Q: The target is a sigma factor-like helix-turn-helix DNA-binding protein from uncultured Clostridium sp.

Target sequence: MSKSGLSYTSGFMIGSMSNRKKIEESLYFSGVDKLDLLLDIDLLLMEAKLTERQKEVVALYFFNQCTQEEVSEVLRISQQAVLDHIKKTKTKIQKVIDVWRGKDEQYNR

Starting minibinder: PSLIISIFRILMRFYIKNGFRFGMPMTSKEAVRIVERAMKRGFSEEEALELLEKILNADPETRKELIKELQ

Predicted complex (target, then binder):
């Protein structure tokens, strides 16, 4: 078990993106403990350097929780293209998380 | 595109304009409700979507007043 408390997995961060509104609502009850997570999601997306199409997919699929069919209709692309963009977005997120974890391990010598 | 798809497009544009920062002013369900109430008041689909976008971009106090007036 990591004692850093800030070592995020890609799965945890992706799940947190899909649940962001609920995390925001919990701030009224939990104080600032969840604020660091919300800020780290903001930083993650900034560092991921997503393409314009990937940003559209994040907004619709993760934050708005649209289905892949709904995303395809909004963007006027195939559902296969939507799936491909989701996969590439998750890969970019994983790469940022890998960098963060590498820095954390460096400082835990 | 259907009305629901147009609402999603407006929300998408708002997310991107605001840099994905947390603090989104409403859920998609709330946005649908606003459009539906405006149309019951006689707004066209285009006018209701314009009202939705105005509400999204308003400051919090103005947003609350606009939503309350649709009640």

A: All structures and outcomes here are computed, not measured.

Q: What happens with R9Q and F20Y in the binder?

A: They bring a large predicted loss, with no reliable binding pose. In the starting design, first-helix Arg9 hydrogen-bonds to the backbone of target Val74, while loop residue Phe20 rests against target Leu45, Lys55, Val58, Ala59 and Phe63. A hydroxyl may suit that mostly nonpolar patch poorly, but either replacement could be responsible.

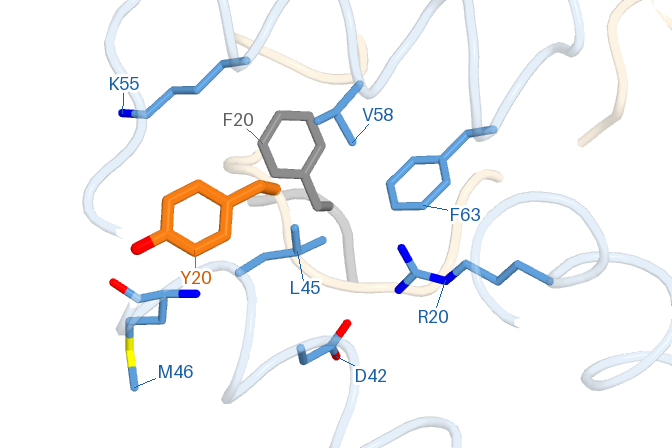
F20Y near target Leu45, Val58 and Phe63, with the old side chain gray, the new one orange and target residues blue. Each close-up shows one of several predicted models, with close polar atoms joined by dashes; only those that persist from model to model count as bonds in the text.

Q: And I5R with F8A, both in the first helix?

A: The predicted loss is large, and the binder's placement becomes uncertain. Ile5 normally lies against target Glu73 and Val74, and Phe8 covers target Asn64, Cys66, Glu70 and Val74. Trading a branched hydrocarbon for a charge while removing an aromatic ring probably strips away too much nonpolar contact.

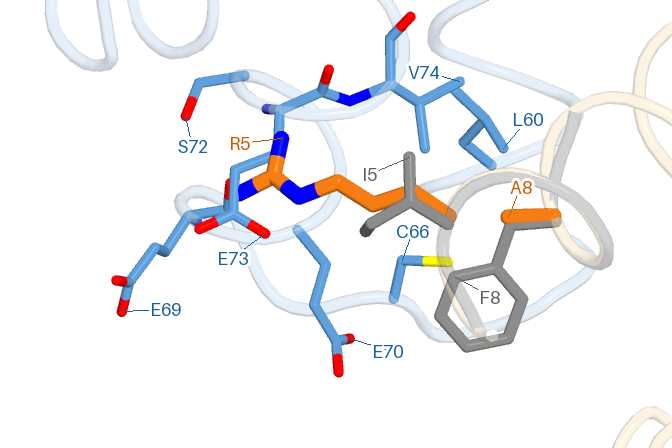
F8A and I5R, overlaid on the earlier pose, near target Cys66, Glu70, Glu73 and Val74.

Q: How do Y15Q and F22Y fare?

A: This pair gives a predicted gain and becomes the best design so far. In the first helix, Gln15 keeps tyrosine's contact with target Ala59, gives up target Phe63 and adds a hydrogen bond to target Asn64, a natural partner for an amide. In the loop, Tyr22 retains target Arg20, Glu24 and Leu38 but leaves Leu35 and Leu39, and its backbone hydrogen-bonds to target Asp42. The new polar contacts may explain the gain, though neither replacement can take sole credit.

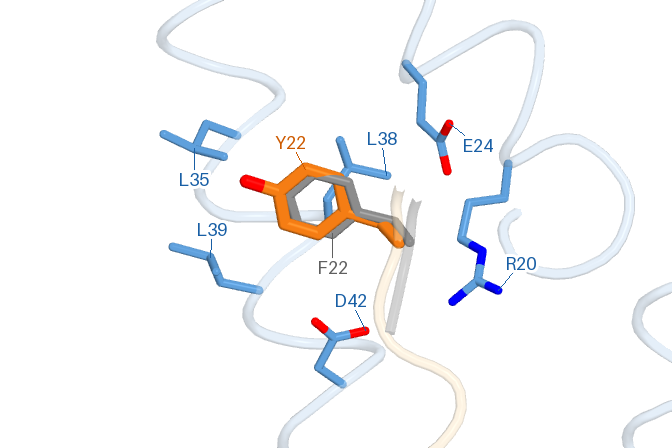
F22Y among target Arg20, Glu24, Leu38 and Asp42.

Q: What does Q15W do to that design?

A: It causes a large predicted loss. Trp15 touches target Ala59 and Phe63, much as tyrosine does, but lacks glutamine's hydrogen bond to target Asn64. The bulky ring may also disturb the binder's loop, since Tyr22 leaves target Arg20 and Met24 loses its backbone hydrogen bond to target Lys21.

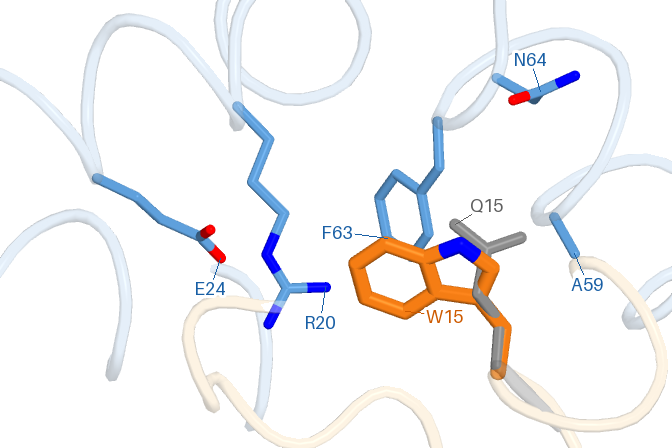
Q15W beside target Ala59, Phe63 and Asn64.

Q: Suppose the replacements are R9K and Y22M?

A: A large loss is predicted. Lys9 still touches target Val74 but misses arginine's hydrogen bond. Met22 only grazes target Arg20, Glu24 and Asp42, and the binder's backbone bonds from positions 22 and 24 disappear. A flexible chain may brace this loop less well than a flat ring, although the lysine could also contribute.

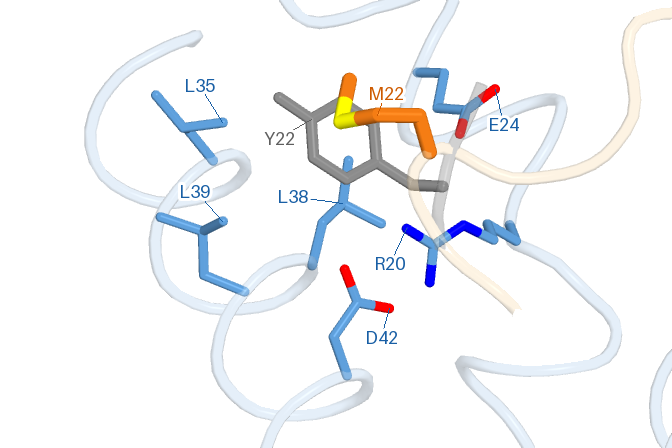
Y22M near target Arg20, Glu24 and Asp42.

Q: What about M24R alone?

A: The result is a large predicted loss, without a dependable pose. The binder's Met24 hydrogen-bonds to target Lys21 through its backbone, which arginine could also do, so that contact doesn't explain the result. Possibly a positive charge is unwelcome near target Arg20 and Lys21, or methionine helps shape the loop.

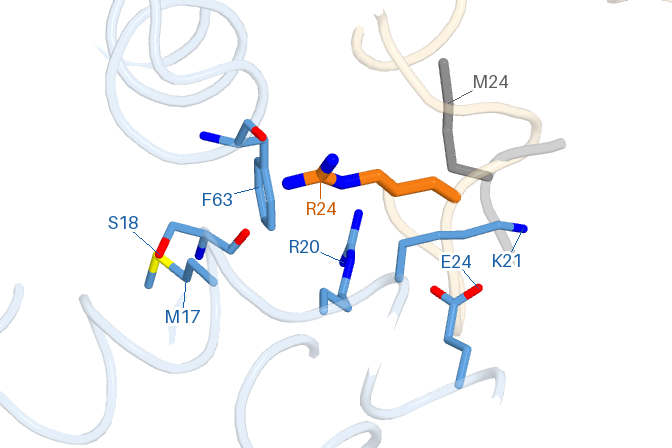
M24R, overlaid on the earlier pose, near target Arg20, Lys21 and Glu24.

Q: How does the combination of I4L, S28P and K40E do?

A: It earns a predicted gain, and all three replacements carry forward. In the second helix, Pro28 settles against target Asn64, which serine only brushes, while position 40 has no lasting target contact before or after. Leu4, in the first helix, adds a faint touch on target Glu70. Proline's rigid ring may steady the turn into the helix, but its share cannot be separated.

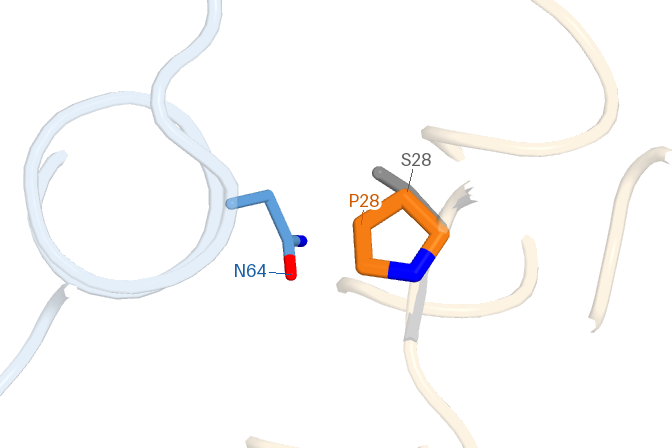
S28P beside target Asn64.

Q: What follows from F8L and R9E?

A: The prediction is essentially unchanged, so the best design so far stays. Leu8 leaves target Asn64 but contacts target Cys66, Glu70 and Val74. Glu9 keeps touching target Val74, losing the hydrogen bond but removing a like-charge pairing with target Arg76. Elsewhere, binder Ile5 leaves target Glu70, and binder Tyr22 loses its bond to target Asp42. These effects may cancel, and arginine's hydrogen bond appears dispensable in this combination.

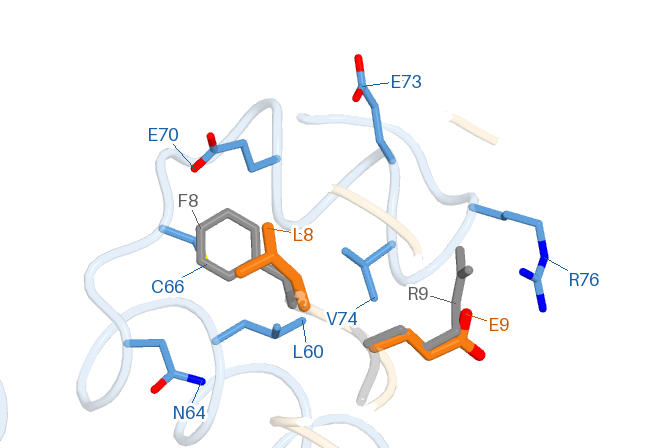
F8L and R9E near target Cys66, Glu70, Val74 and Arg76.

Q: And F20L by itself?

A: A predicted gain makes this the best design so far. Leu20 preserves the backbone hydrogen bond to target Arg20 and the contacts with target Lys55, Val58, Ala59 and Phe63, giving up Leu45. Next door, binder Arg21 now rests against target Asp42. Leucine remains hydrophobic, and its smaller size may let the loop seat more comfortably.

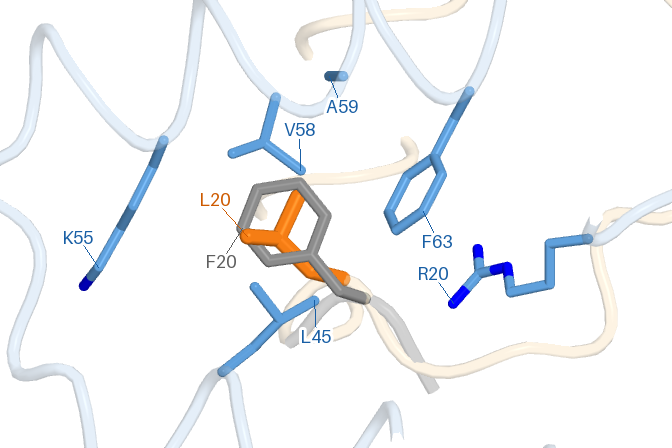
F20L among target Leu45, Lys55, Val58, Ala59 and Phe63.

Q: Where do I5T and T27E lead?

A: To a large predicted loss. The smaller, more polar Thr5 keeps only target Val74, whereas isoleucine also reaches target Glu70 and Glu73. In the loop, Glu27 touches target Lys21 as threonine does, but brings a negative charge close to target Glu25. Both reduced packing and repulsion are plausible causes.

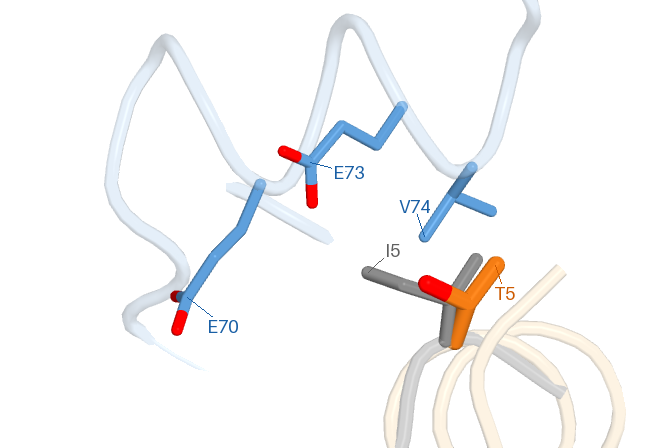
I5T beside target Glu70, Glu73 and Val74.

Q: What if T27E is the only replacement?

A: The predicted loss is again large, now with no trustworthy pose. Replacing the binder's Thr27 with glutamate is therefore damaging even with Ile5 intact. Repulsion from target Glu25 may outweigh any attraction to target Lys21, or the loop may depend on threonine's compact shape.

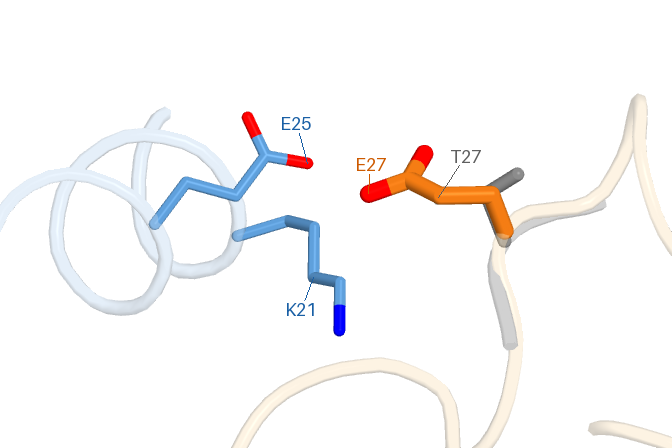
T27E, overlaid on the earlier pose, near target Lys21 and Glu25.

Q: How about R9L, Y22K and P28T?

A: Together they produce a large predicted loss and leave the pose unresolved. Leucine cannot make Arg9's side-chain hydrogen bond, lysine replaces the Tyr22 ring with a positive charge near target Arg20, and threonine removes the proline that meets target Asn64. Any of these could matter.

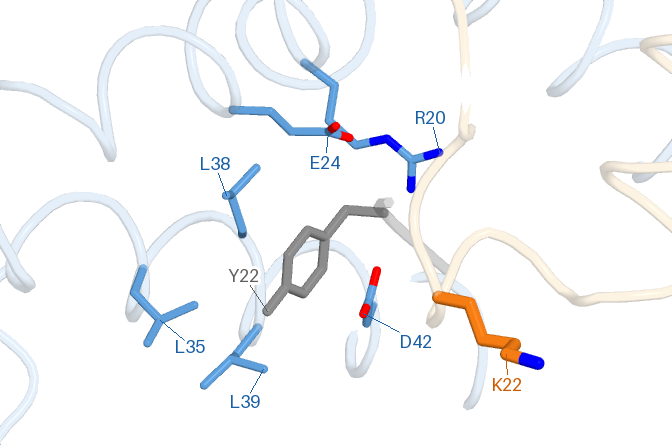
Y22K, overlaid on the earlier pose, near target Arg20, Glu24, Leu38 and Asp42.

Q: What is the effect of F8D with L20A?

A: A large loss is expected, and no convincing complex emerges. Aspartate puts a negative charge where the binder's Phe8 meets target Cys66 and Glu70. Alanine is probably too short to cover target Val58, Ala59 and Phe63 as Leu20 does. Two separate hydrophobic contacts are likely weakened at once.

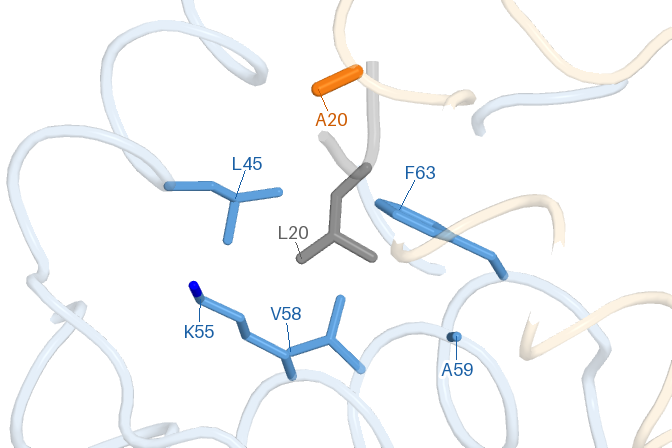
L20A, overlaid on the earlier pose, near target Val58, Ala59 and Phe63.

Q: And M12Q with L20M?

A: This design suffers a large predicted loss, with its docking in doubt. Met12, in the binder's first helix, spans target Glu56, Ala59, Leu60, Val74 and Leu75, a largely greasy surface that probably suits an amide badly. Met20 stays nonpolar but lacks leucine's branched shape, so it may share the blame.

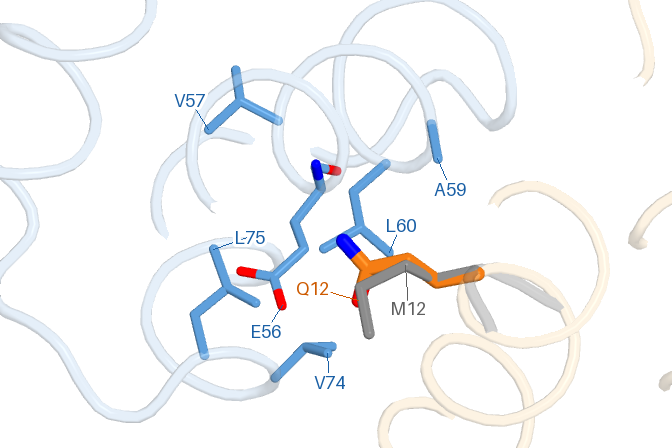
M12Q, overlaid on the earlier pose, among target Ala59, Leu60, Val74 and Leu75.

Q: What do Q15R and Y22F give?

A: They give a large predicted loss and no settled pose. Arginine is longer than Gln15 and charged, so it may not reproduce the fit against target Ala59 and Asn64. Phe22 is compatible with a pose in the starting design, which makes arginine the likelier cause, although the tyrosine's removal may also count.

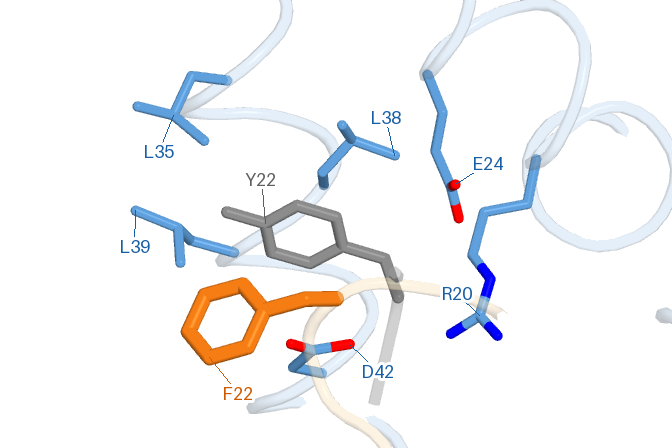
Y22F, overlaid on the earlier pose, near target Arg20, Glu24, Leu38 and Asp42.

Q: How does R9F fare alongside M24R?

A: Here the model predicts a large loss and cannot place the binder reliably. Phenylalanine cannot supply Arg9's hydrogen bond to target Val74. However, M24R alone gives a similar outcome in an earlier design, so this says little about an aromatic ring at binder position 9.

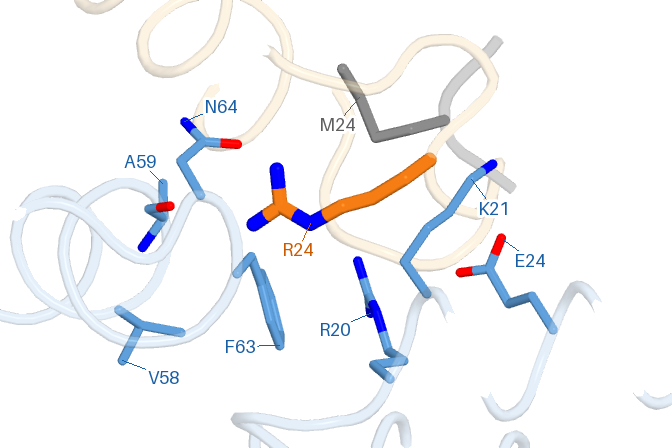
M24R, overlaid on the earlier pose, near target Arg20, Lys21, Glu24 and Phe63.

Q: What comes of L4N and I16V, in the first helix?

A: There is a predicted gain, and both replacements carry forward. Asn4 drops leucine's faint touch on target Glu70, and the shorter Val16 keeps isoleucine's contacts with target Lys55 and Glu56. Binder Leu20 now reaches target Leu45, while binder Met12 leaves target Leu75. A small shift in seating may help, but the contacts offer no clear explanation.

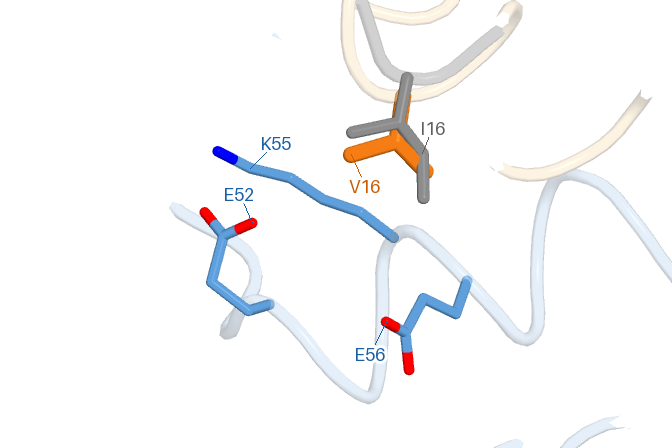
I16V beside target Glu52, Lys55 and Glu56.

Q: What happens with I5R, F8H and R21Q?

A: The outcome is a large predicted loss. Arg5 keeps target Glu73 and Val74 but loses Glu70, and His8 keeps target Cys66 but loses Asn64. In the loop, Gln21 still touches target Asp42, without arginine's complementary charge or the backbone hydrogen bond to target Arg20. Binder Leu20 also leaves target Ala59. Both helix and loop seem to loosen, with no single cause isolated.

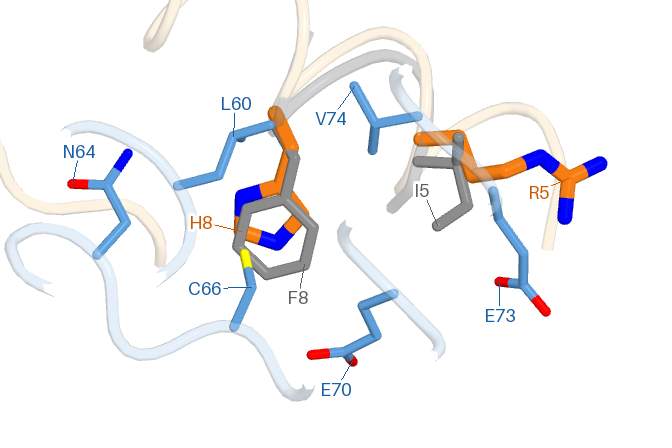
F8H and I5R near target Asn64, Cys66, Glu70, Glu73 and Val74.

Q: Which design is best overall?

A: The one that adds L4N and I16V to Y15Q, F22Y, S28P, K40E and F20L. It shows a large predicted gain over the start, with a confidently modelled interface.

Final sequence: PSLNISIFRILMRFQVKNGLRYGMPMTPKEAVRIVERAMERGFSEEEALELLEKILNADPETRKELIKELQ

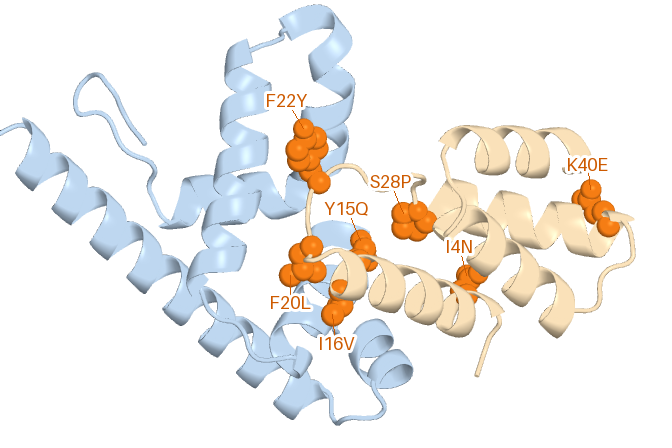
The whole final complex, with the target pale blue, the binder pale orange and side chains that differ from the start as orange spheres.

Q: What does this target want from a binder?

A: Along the binder's first helix, the predictions favor hydrophobic side chains: Ile5 against target Val74, phenylalanine or perhaps leucine at position 8 against target Cys66, and Met12 against target Ala59 and Leu60. They also favor an amide at position 15 for target Asn64 and a compact Val16 by target Lys55 and Glu56. Arg9 is retained, though glutamate is tolerated alongside Leu8.

In the loop, they favor Leu20 on the patch around target Val58 and Phe63, Arg21 by target Asp42, and an aromatic Tyr22 by target Leu38. Backbone hydrogen bonds from binder positions 20 to 24 tie the loop to the target, with Thr27 meeting target Lys21 and Pro28 meeting target Asn64.

The clearest replacements to avoid are Q15W, M24R and T27E, each a large predicted loss alone. Polar or charged side chains at binder positions 5, 8 and 12, alanine or methionine at 20, and nonaromatic ones at 22 also look unfavorable, though that evidence comes only from combined replacements.